Substitutions in a minibinder designed against 2-hydroxychromene-2-carboxylate isomerase

The surface covered by the binder was a largely helical patch of charged and nonpolar side chains on 2-hydroxychromene-2-carboxylate isomerase from Rhodobacterales. All complex structures were predicted, and effects on binding were computed from them rather than measured.

Target sequence: MSRLDFYLSPISPYSYLALPGLRALAEAQALDVVWKPLDLVALFRRTGGIPLGQRPQARQDYLLADIARQAKRLGLPIHAQPAHFPTNAAPASYAIIAAQKAVQKAGHQTGSGDMFALVEAVLAACWAEEKNIAEDAVVKAALAAAGFDPGLADSGLFTGAEIYGRNLEEAVQAGVFGVPSFVTEDGALFWGQDRLDDLADHLAGLQAGLPEGAG

Starting binder sequence: SNEKLFELLLQLLEEFDKEIQNALDGDDDDDDDDRGRLEDISFRIEDLEEGAENAPRNPSDLKYLVVAFYAIIIQFLFFLEDDDDDDDNQ

Here is the predicted structure of the unmutated complex.
């Protein structure tokens, strides 16, 4: 099972749009997805990125149109300008981290919560349901819907904050400069929900490998 | 009150930032890994100060700010511990 590091932010619409394709790819190639939410504003500061609100109006307008276009192609419900955006992504990010750590501690046992369901619920809460993911109740509902103890939103706060900062450091060292980003075991970086086909081709190439004893 | 607690938090963040800046002023070597680690901490504390200044004054937002500050303090304490061990510098 190949490890795939997925860098994301709950307040990234393209992180939301990437989820159906990532789920299909993870299932098809038996990927072990490692969920790495990070502070996107801090990432931009470290890598010279420009936050959306500071970009020229034409680029902002294009983004809104493209988000709607991609959601329609994918059959995903979306509000390109949801009611509670921008919002504090840290609470939901800490909960994702805490849930992942709980799954890892349990040795990925059957009956532990479902990480894909959790991340999908969190991002849909923001982008499809116009909920404020900074609110404890919203985060706890997403945990419960994914089969996790809602209390992880409280008990996992300090570990979540520590790993959230560590995810940023790892992202910068891996050359990540935006989200969604996918980093393979061999260090290849793919940025954007529109790179999932390229990622799939790369992963298939790794599985095929070079023949031993080349004849 | 929540307003007074936020004012205290901002004061603590400002004082911690001063300590980070003092440590950066004492490390002139741009190739030093210690400087890179301090710069990372400096970025995180500056982001947290901005967040605290702009946050709604309620207990939930205060909680998340305090937890974030805790994580930065722990990162800095580990930095100080490693620096005091006289690492095999380059």
């Amino acid at each position: 099972m190949s490890r795939l590091d997925f860098y994301l932010s709950p307040i990234s619409p393209y992180s939301y749009l990437a989820l159906p394709g990532l789920r299909a790819l993870a299932e098809a190639q038996a990927l072990d997805v490692v969920w790495k939410p990070l502070d996107l504003v801090a990432l931009f500061r470290r890598t010279g990125g420009i936050p959306l609100g500071q970009r020229p109006q034409a680029r902002q307008d294009y983004l809104l149109a493209d988000i709607a276009r991609q959601a329609k192609r994918l059959g995903l419900p979306i509000h390109a300008q949801p009611a509670h955006f921008p919002t504090n992504a840290a609470p939901a990010s800490y909960a994702i981290i805490a849930a992942q750590k709980a799954v890892q501690k349990a040795g990925h046992q059957t009956g532990s919560g479902d990480m894909f369901a959790l991340v999908e619920a969190v991002l849909a809460a923001c982008w499809a349901e116009e909920k404020n993911i900074a609110e404890d109740a919203v985060v706890k509902a997403a945990l419960a819907a994914a089969g996790f103890d809602p209390g992880l939103a409280d008990s996992g706060l300090f570990t979540g904050a520590e790993i959230y900062g560590r995810n940023l450091e790892e992202a910068v060292q891996a050359g990540v400069f935006g989200v969604p980003s996918f980093v393979t075991e061999d260090g290849a970086l793919f940025w954007g929900q529109d790179r999932l086909d390229d990622l799939a081709d790369h992963l298939a190439g790794l599985q095929a490998g070079l023949p031993e004893g080349a004849g | 009150s929540n307003e007074k607690l936020f004012e205290l938090l901002l004061q603590l963040l400002e004082e911690f930032d001063k300590e980070i800046q003092n440590a950066l002023d004492g490390d002139d070597d741009d190739d030093d890994d210690d400087r890179g680690r301090l710069e990372d901490i400096s970025f995180r504390i500056e982001d947290l100060e901005e967040g605290a200044e702009n946050a709604p004054r309620n207990p939930s937002d205060l909680k998340y700010l305090v937890v974030a500050f805790y994580a930065i303090i722990i990162q800095f304490l580990f930095f100080l511990e490693d620096d005091d061990d006289d690492d095999d510098n380059q």

The 90-residue starting binder could not be placed reliably on the target. Each variant was made by substitution in the best binder so far, termed the template.

The first variant combined p.Ile73Val and p.Phe78Trp in helix 3, where neither original residue had assignable contacts. It scored above the start and became the template. Trp78 lay against target Gly165 and Arg166, while Val73 made no consistent contact. The broad indole may have covered the surface left open by glycine, although the substitutions were not tested separately.

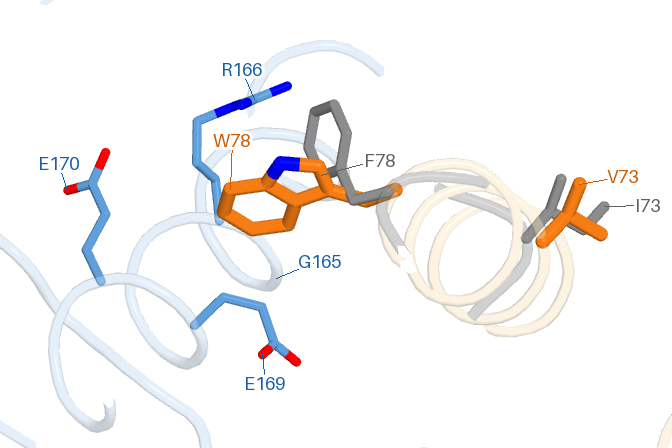
Substitutions p.Phe78Trp and p.Ile73Val (old side chains gray, new orange) with target Gly165, Arg166 and Glu169 (blue), the old binder overlaid on the new pose. The close-ups each come from a single predicted structure, whose polar contacts are dashed; the discussion ignores those that don't recur across predictions.

In helix 3, p.Lys63Ile and p.Ala71Tyr replaced a lysine that formed salt bridges with target Asp136 and Asp154 and touched Leu157, and an alanine resting on target Ala161. Predicted affinity was far lower, and the template was kept. No reliable binding mode remained. Lost charge pairing or crowding by the large tyrosine ring could each explain this.

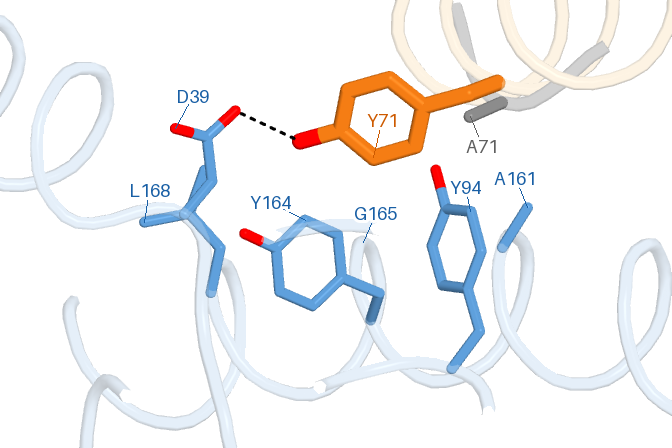
Substitution p.Ala71Tyr with target Tyr94, Ala161 and Tyr164.

The pair p.Ser60Glu and p.Trp78Phe altered a helix 3 serine that grazed target Asp136 and the tryptophan on target Gly165 and Arg166. The modelled interaction was essentially unchanged, and neither was adopted. Glu60 sat near the like charges of target Asp136 and Asp154, and Phe78 retained only the Arg166 contact. Both changes looked unfavorable, so the contacts did not explain the tolerance.

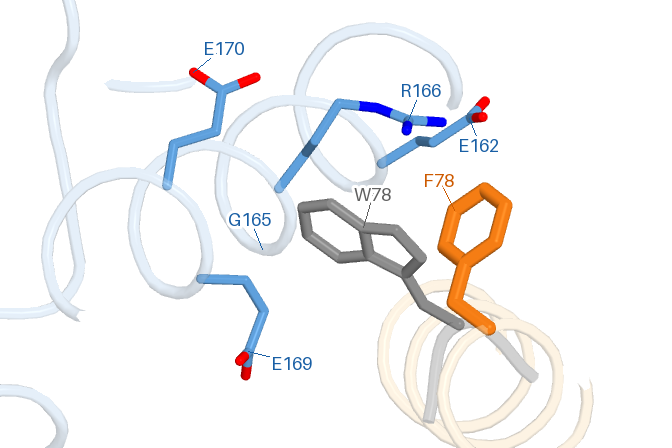
Substitution p.Trp78Phe with target Gly165, Arg166 and Glu169.

Substitutions p.Asp40Ser and p.Lys63Asn changed a helix 2 aspartate paired with target Arg45 and the lysine paired with target Asp136 and Asp154. They were predicted to weaken binding greatly and were discarded. The binder could no longer be positioned with confidence, plausibly because short, neutral side chains could not replace the salt bridges on either helix.

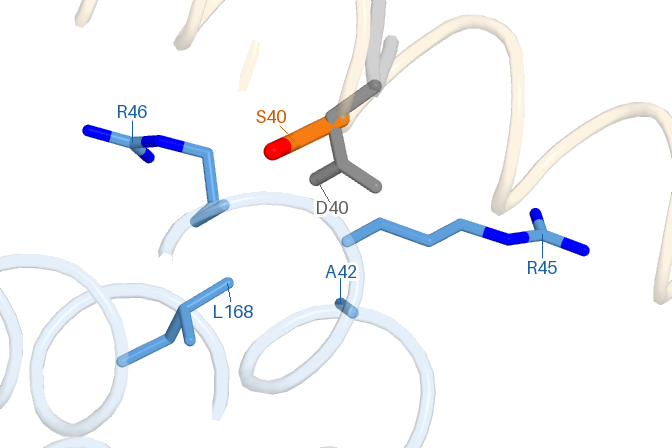
Substitution p.Asp40Ser with target Ala42, Arg45 and Arg46.

With p.Tyr70Phe and p.Ile74Lys, the changes fell on helix 3 residues lying against target Phe158 and Glu162, respectively. The variant scored below the template and was set aside. Its placement was uncertain, so there was no evidence that lysine paired with the glutamate. Losing either the tyrosine hydroxyl or the isoleucine's nonpolar packing may have mattered.

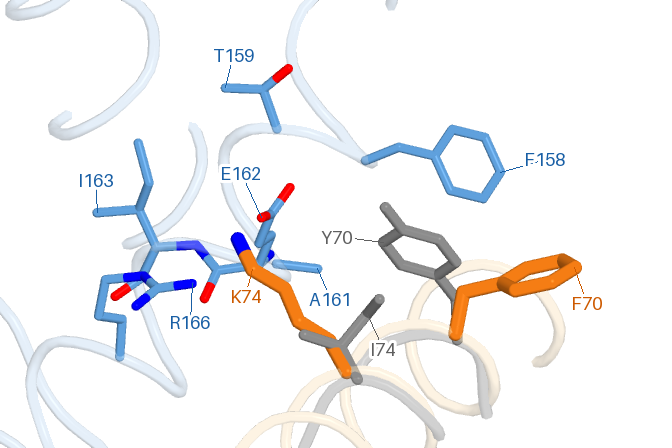
Substitutions p.Ile74Lys and p.Tyr70Phe with target Phe158 and Glu162, the variant overlaid on the earlier design's pose.

The single substitution p.Val67Ala shortened a helix 3 side chain that touched target Tyr94, Leu157 and Phe158. Predicted affinity was higher, and the alanine was carried forward. Ala67 contacted only Leu157, but binder Val66 now reached target Phe158. A smaller residue probably let the helix settle better against this hydrophobic patch, and alanine also favors helices more than valine does.

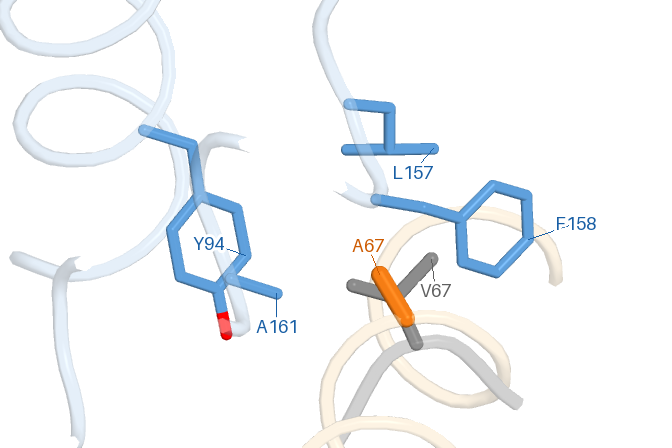
Substitution p.Val67Ala with target Tyr94, Leu157 and Phe158.

Two helix 3 rings were enlarged by p.Tyr64Trp and p.Tyr70Trp. Tyr64 had touched target Pro91 and Leu157 and hydrogen-bonded to Asp136, while Tyr70 had leaned on target Phe158. The modelled interaction became much weaker, so both tyrosines stayed. Trp70 still met Phe158, but Trp64 kept only Pro91. This suggested, without isolating it, a poor fit at position 64, where indole did not reproduce the tyrosine's hydrogen bond.

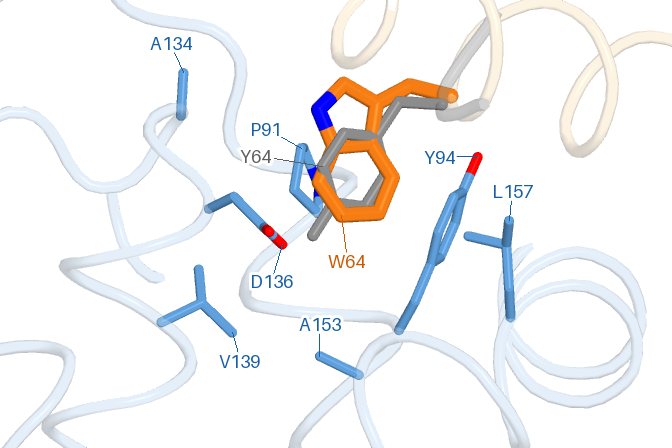
Substitution p.Tyr64Trp with target Pro91, Asp136 and Leu157.

Another variant carried p.Ala71Thr and p.Ile74Val, at helix 3 positions contacting target Ala161 and Glu162, respectively. It was predicted to strengthen binding and became the template. Thr71 hydrogen-bonded to the Ala161 backbone, while Val74 only brushed Glu162. Binder Gln75 gained a hydrogen bond to the backbone of target Gly165. On helix 2, Asp40 gained contact with target Arg46, but Asp47 lost its salt bridge to target Arg45, which the like-charged binder Arg44 now approached. The new hydrogen bonds may have outweighed these costs.

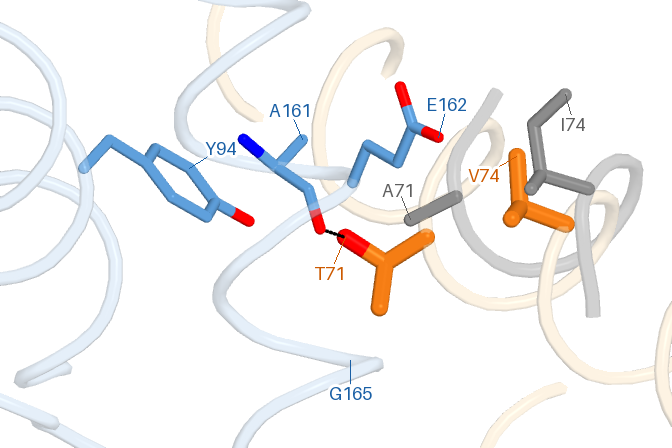
Substitutions p.Ala71Thr and p.Ile74Val with target Ala161, Glu162 and Gly165.

Substitutions p.Ser1Gly and p.Trp78Phe affected the terminal serine, which had no stable target contact, and the tryptophan then covering target Gly165, Arg166 and Glu169. Predicted affinity was lower, and both were dropped. Gly1 remained unengaged, Phe78 touched only Glu169, and binder Gln75 lost its packing and hydrogen bond with Gly165. The larger ring may have supported that bond, which would explain why phenylalanine had been tolerated before the bond appeared.

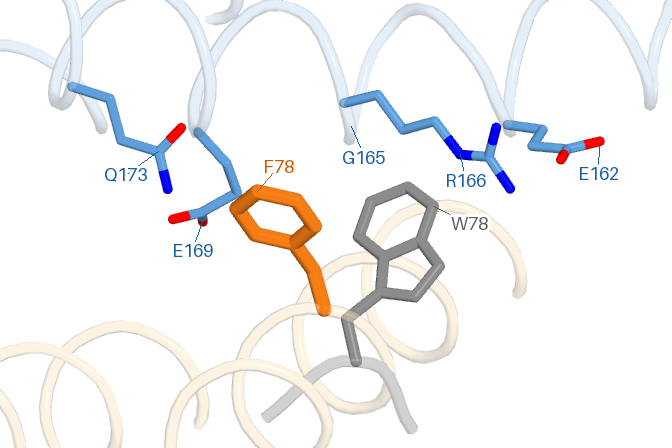
Substitution p.Trp78Phe with target Gly165, Arg166 and Glu169.

In the variant with p.Tyr64Leu and p.Ala67Gly, both old residues had touched target Tyr94 and Leu157, and the tyrosine had also engaged Pro91 and Asp136. It scored far below the template and was not retained. Leu64 reached only Pro91, and the Gly67 backbone hydrogen-bonded to Tyr94. New contacts from binder Lys63 to target Ala153 and binder Tyr70 to target Ala161 apparently could not offset the lost packing and tyrosine hydrogen bond. Glycine may also have loosened the helix.

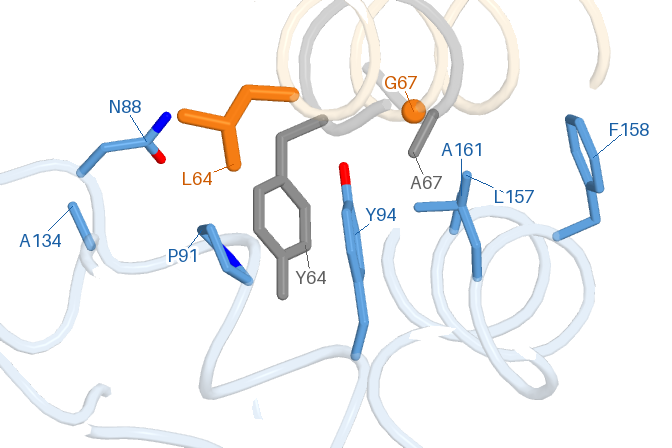
Substitutions p.Tyr64Leu and p.Ala67Gly with target Pro91, Tyr94 and Leu157.

Next, p.Ser60Leu and p.Gln75Arg replaced the serine touching target Asp136 and the glutamine bonded to the backbone of target Gly165. Predicted affinity fell sharply, leaving the template in place. Leu60 had no lasting contact, and Arg75 formed a salt bridge with target Glu162 but lay near the positive Arg166. Although binder Thr71 gained packing on target Ala161, binder Arg37 and Asp40 lost their hold on the target's Arg45 and Arg46 patch. The long arginine may have shifted the binder at the expense of helix 2.

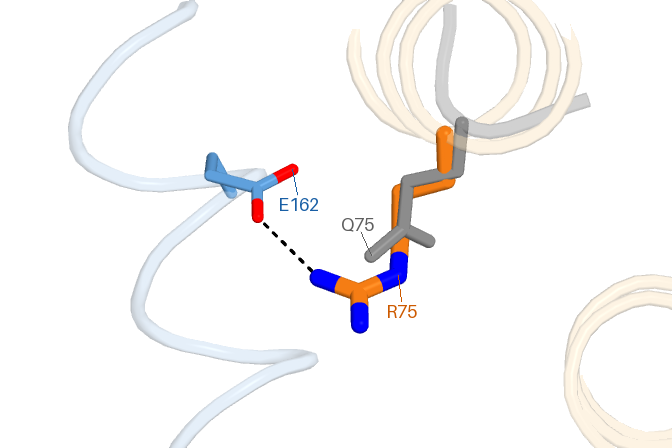
Substitution p.Gln75Arg with target Glu162, the old binder overlaid on the new pose.

On helix 2, p.Gly36Ile and p.Phe43Glu changed a glycine that scarcely reached target Arg46 and a phenylalanine lying on target Arg45. The modelled interaction grew stronger, and both entered the template. Ile36 rested against Arg46 and Glu43 against Arg45. Binder Asp40 added packing on Arg45, binder Arg44 reached target Ala42, and binder Asp47 regained its salt bridge. Added nonpolar surface, a firmer helix and more negative charge near the target arginines could all have contributed.

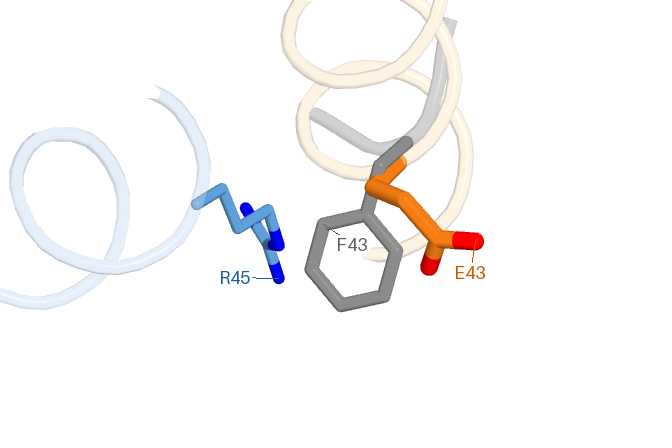
Substitution p.Phe43Glu with target Arg45.

The combination of p.Arg44Met and p.Ala67Leu replaced an arginine touching target Ala42, close to the like-charged Arg45, and the alanine against target Tyr94 and Leu157. It was predicted to weaken binding severely and was rejected. No dependable complex emerged. Given the earlier gain from shrinking position 67, leucine was probably too bulky, though an effect of Met44 could not be excluded.

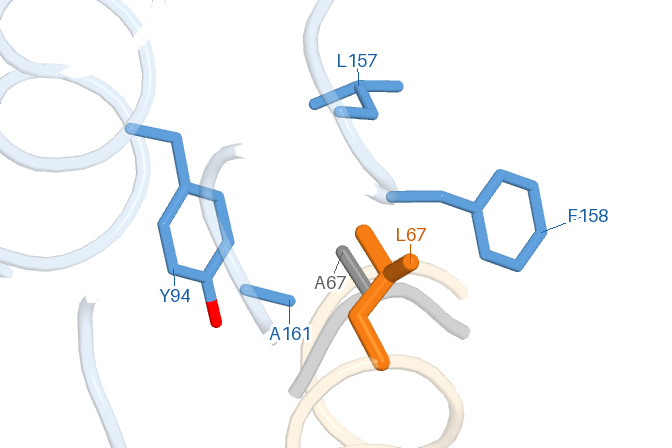
Substitution p.Ala67Leu with target Tyr94, Leu157 and Phe158.

Substitutions p.Asp40Ile and p.Val74Met exchanged the aspartate that bridged to target Arg45 and touched Ala42 and Arg46, and the valine on target Glu162. The variant scored about level with the template, which was kept. Both new residues preserved the packing. Binder Glu39 and Glu43 formed salt bridges with Arg45, and binder Arg44 no longer lay near it, perhaps compensating for the missing aspartate.

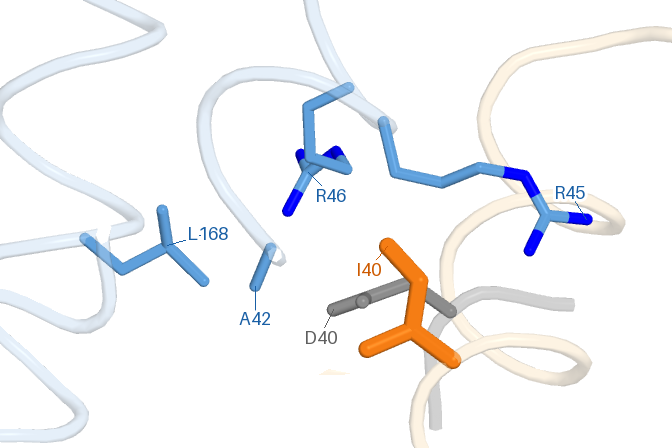
Substitution p.Asp40Ile with target Ala42, Arg45 and Arg46.

In helix 1, p.Leu5Ala trimmed a leucine without persistent target contact. Predicted affinity was about the same, and the substitution was not carried forward. Ala5 likewise made no regular contact, consistent with a position outside the interface.

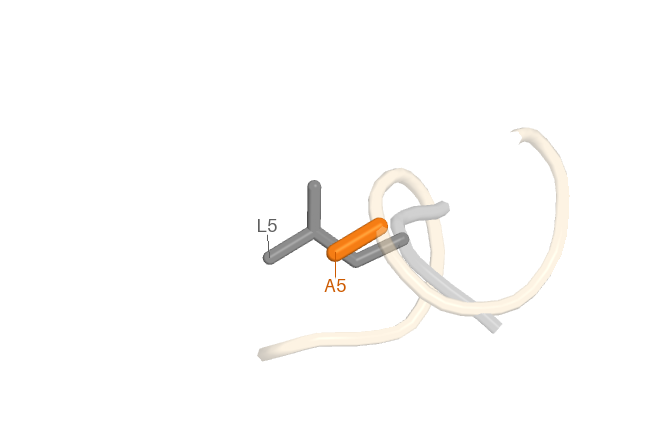
Substitution p.Leu5Ala, with no target residue near enough to draw.

The best design carried p.Gly36Ile, p.Phe43Glu, p.Val67Ala, p.Ala71Thr, p.Ile73Val, p.Ile74Val and p.Phe78Trp. It scored far above the start and had a confidently predicted interface.

Final binder sequence: SNEKLFELLLQLLEEFDKEIQNALDGDDDDDDDDRIRLEDISERIEDLEEGAENAPRNPSDLKYLVAAFYTIVVQFLWFLEDDDDDDDNQ

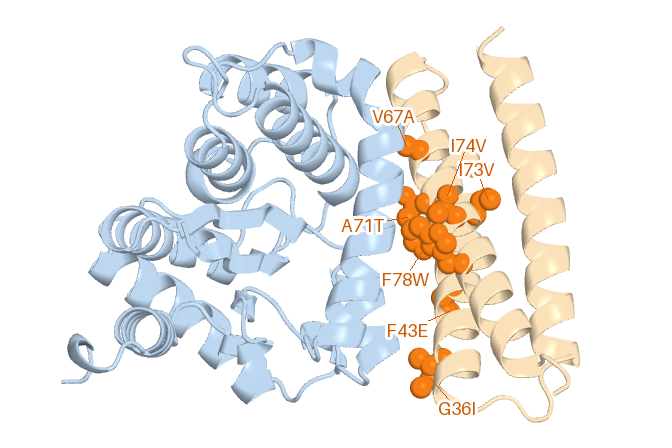
The final complex, with the target pale blue, the binder pale orange and side chains differing from the start as orange spheres.

Overall, the predictions favored an interface carried by two binder helices. On helix 3, they favored Lys63 at target Asp136 and Asp154, Tyr64 for packing and its hydrogen bond to Asp136, a small alanine at 67 against target Tyr94 and Leu157, and Val66 and Tyr70 on target Phe158. Further along, they favored neutral polar Thr71 and Gln75 bonded to the target backbone, and a broad Trp78 over target Gly165 and Arg166. On helix 2, they favored nonpolar Ile36 against target Arg46 and acidic residues at 40, 43 and 47 around target Arg45, although Asp40 appeared replaceable when neighboring acids took over. The changes to avoid, all inferred from paired substitutions, were removing the charge at 63, replacing Tyr64 or Tyr70, placing glycine at 67 or bulky residues at 67 or 71, and introducing positive charge at 74 or 75.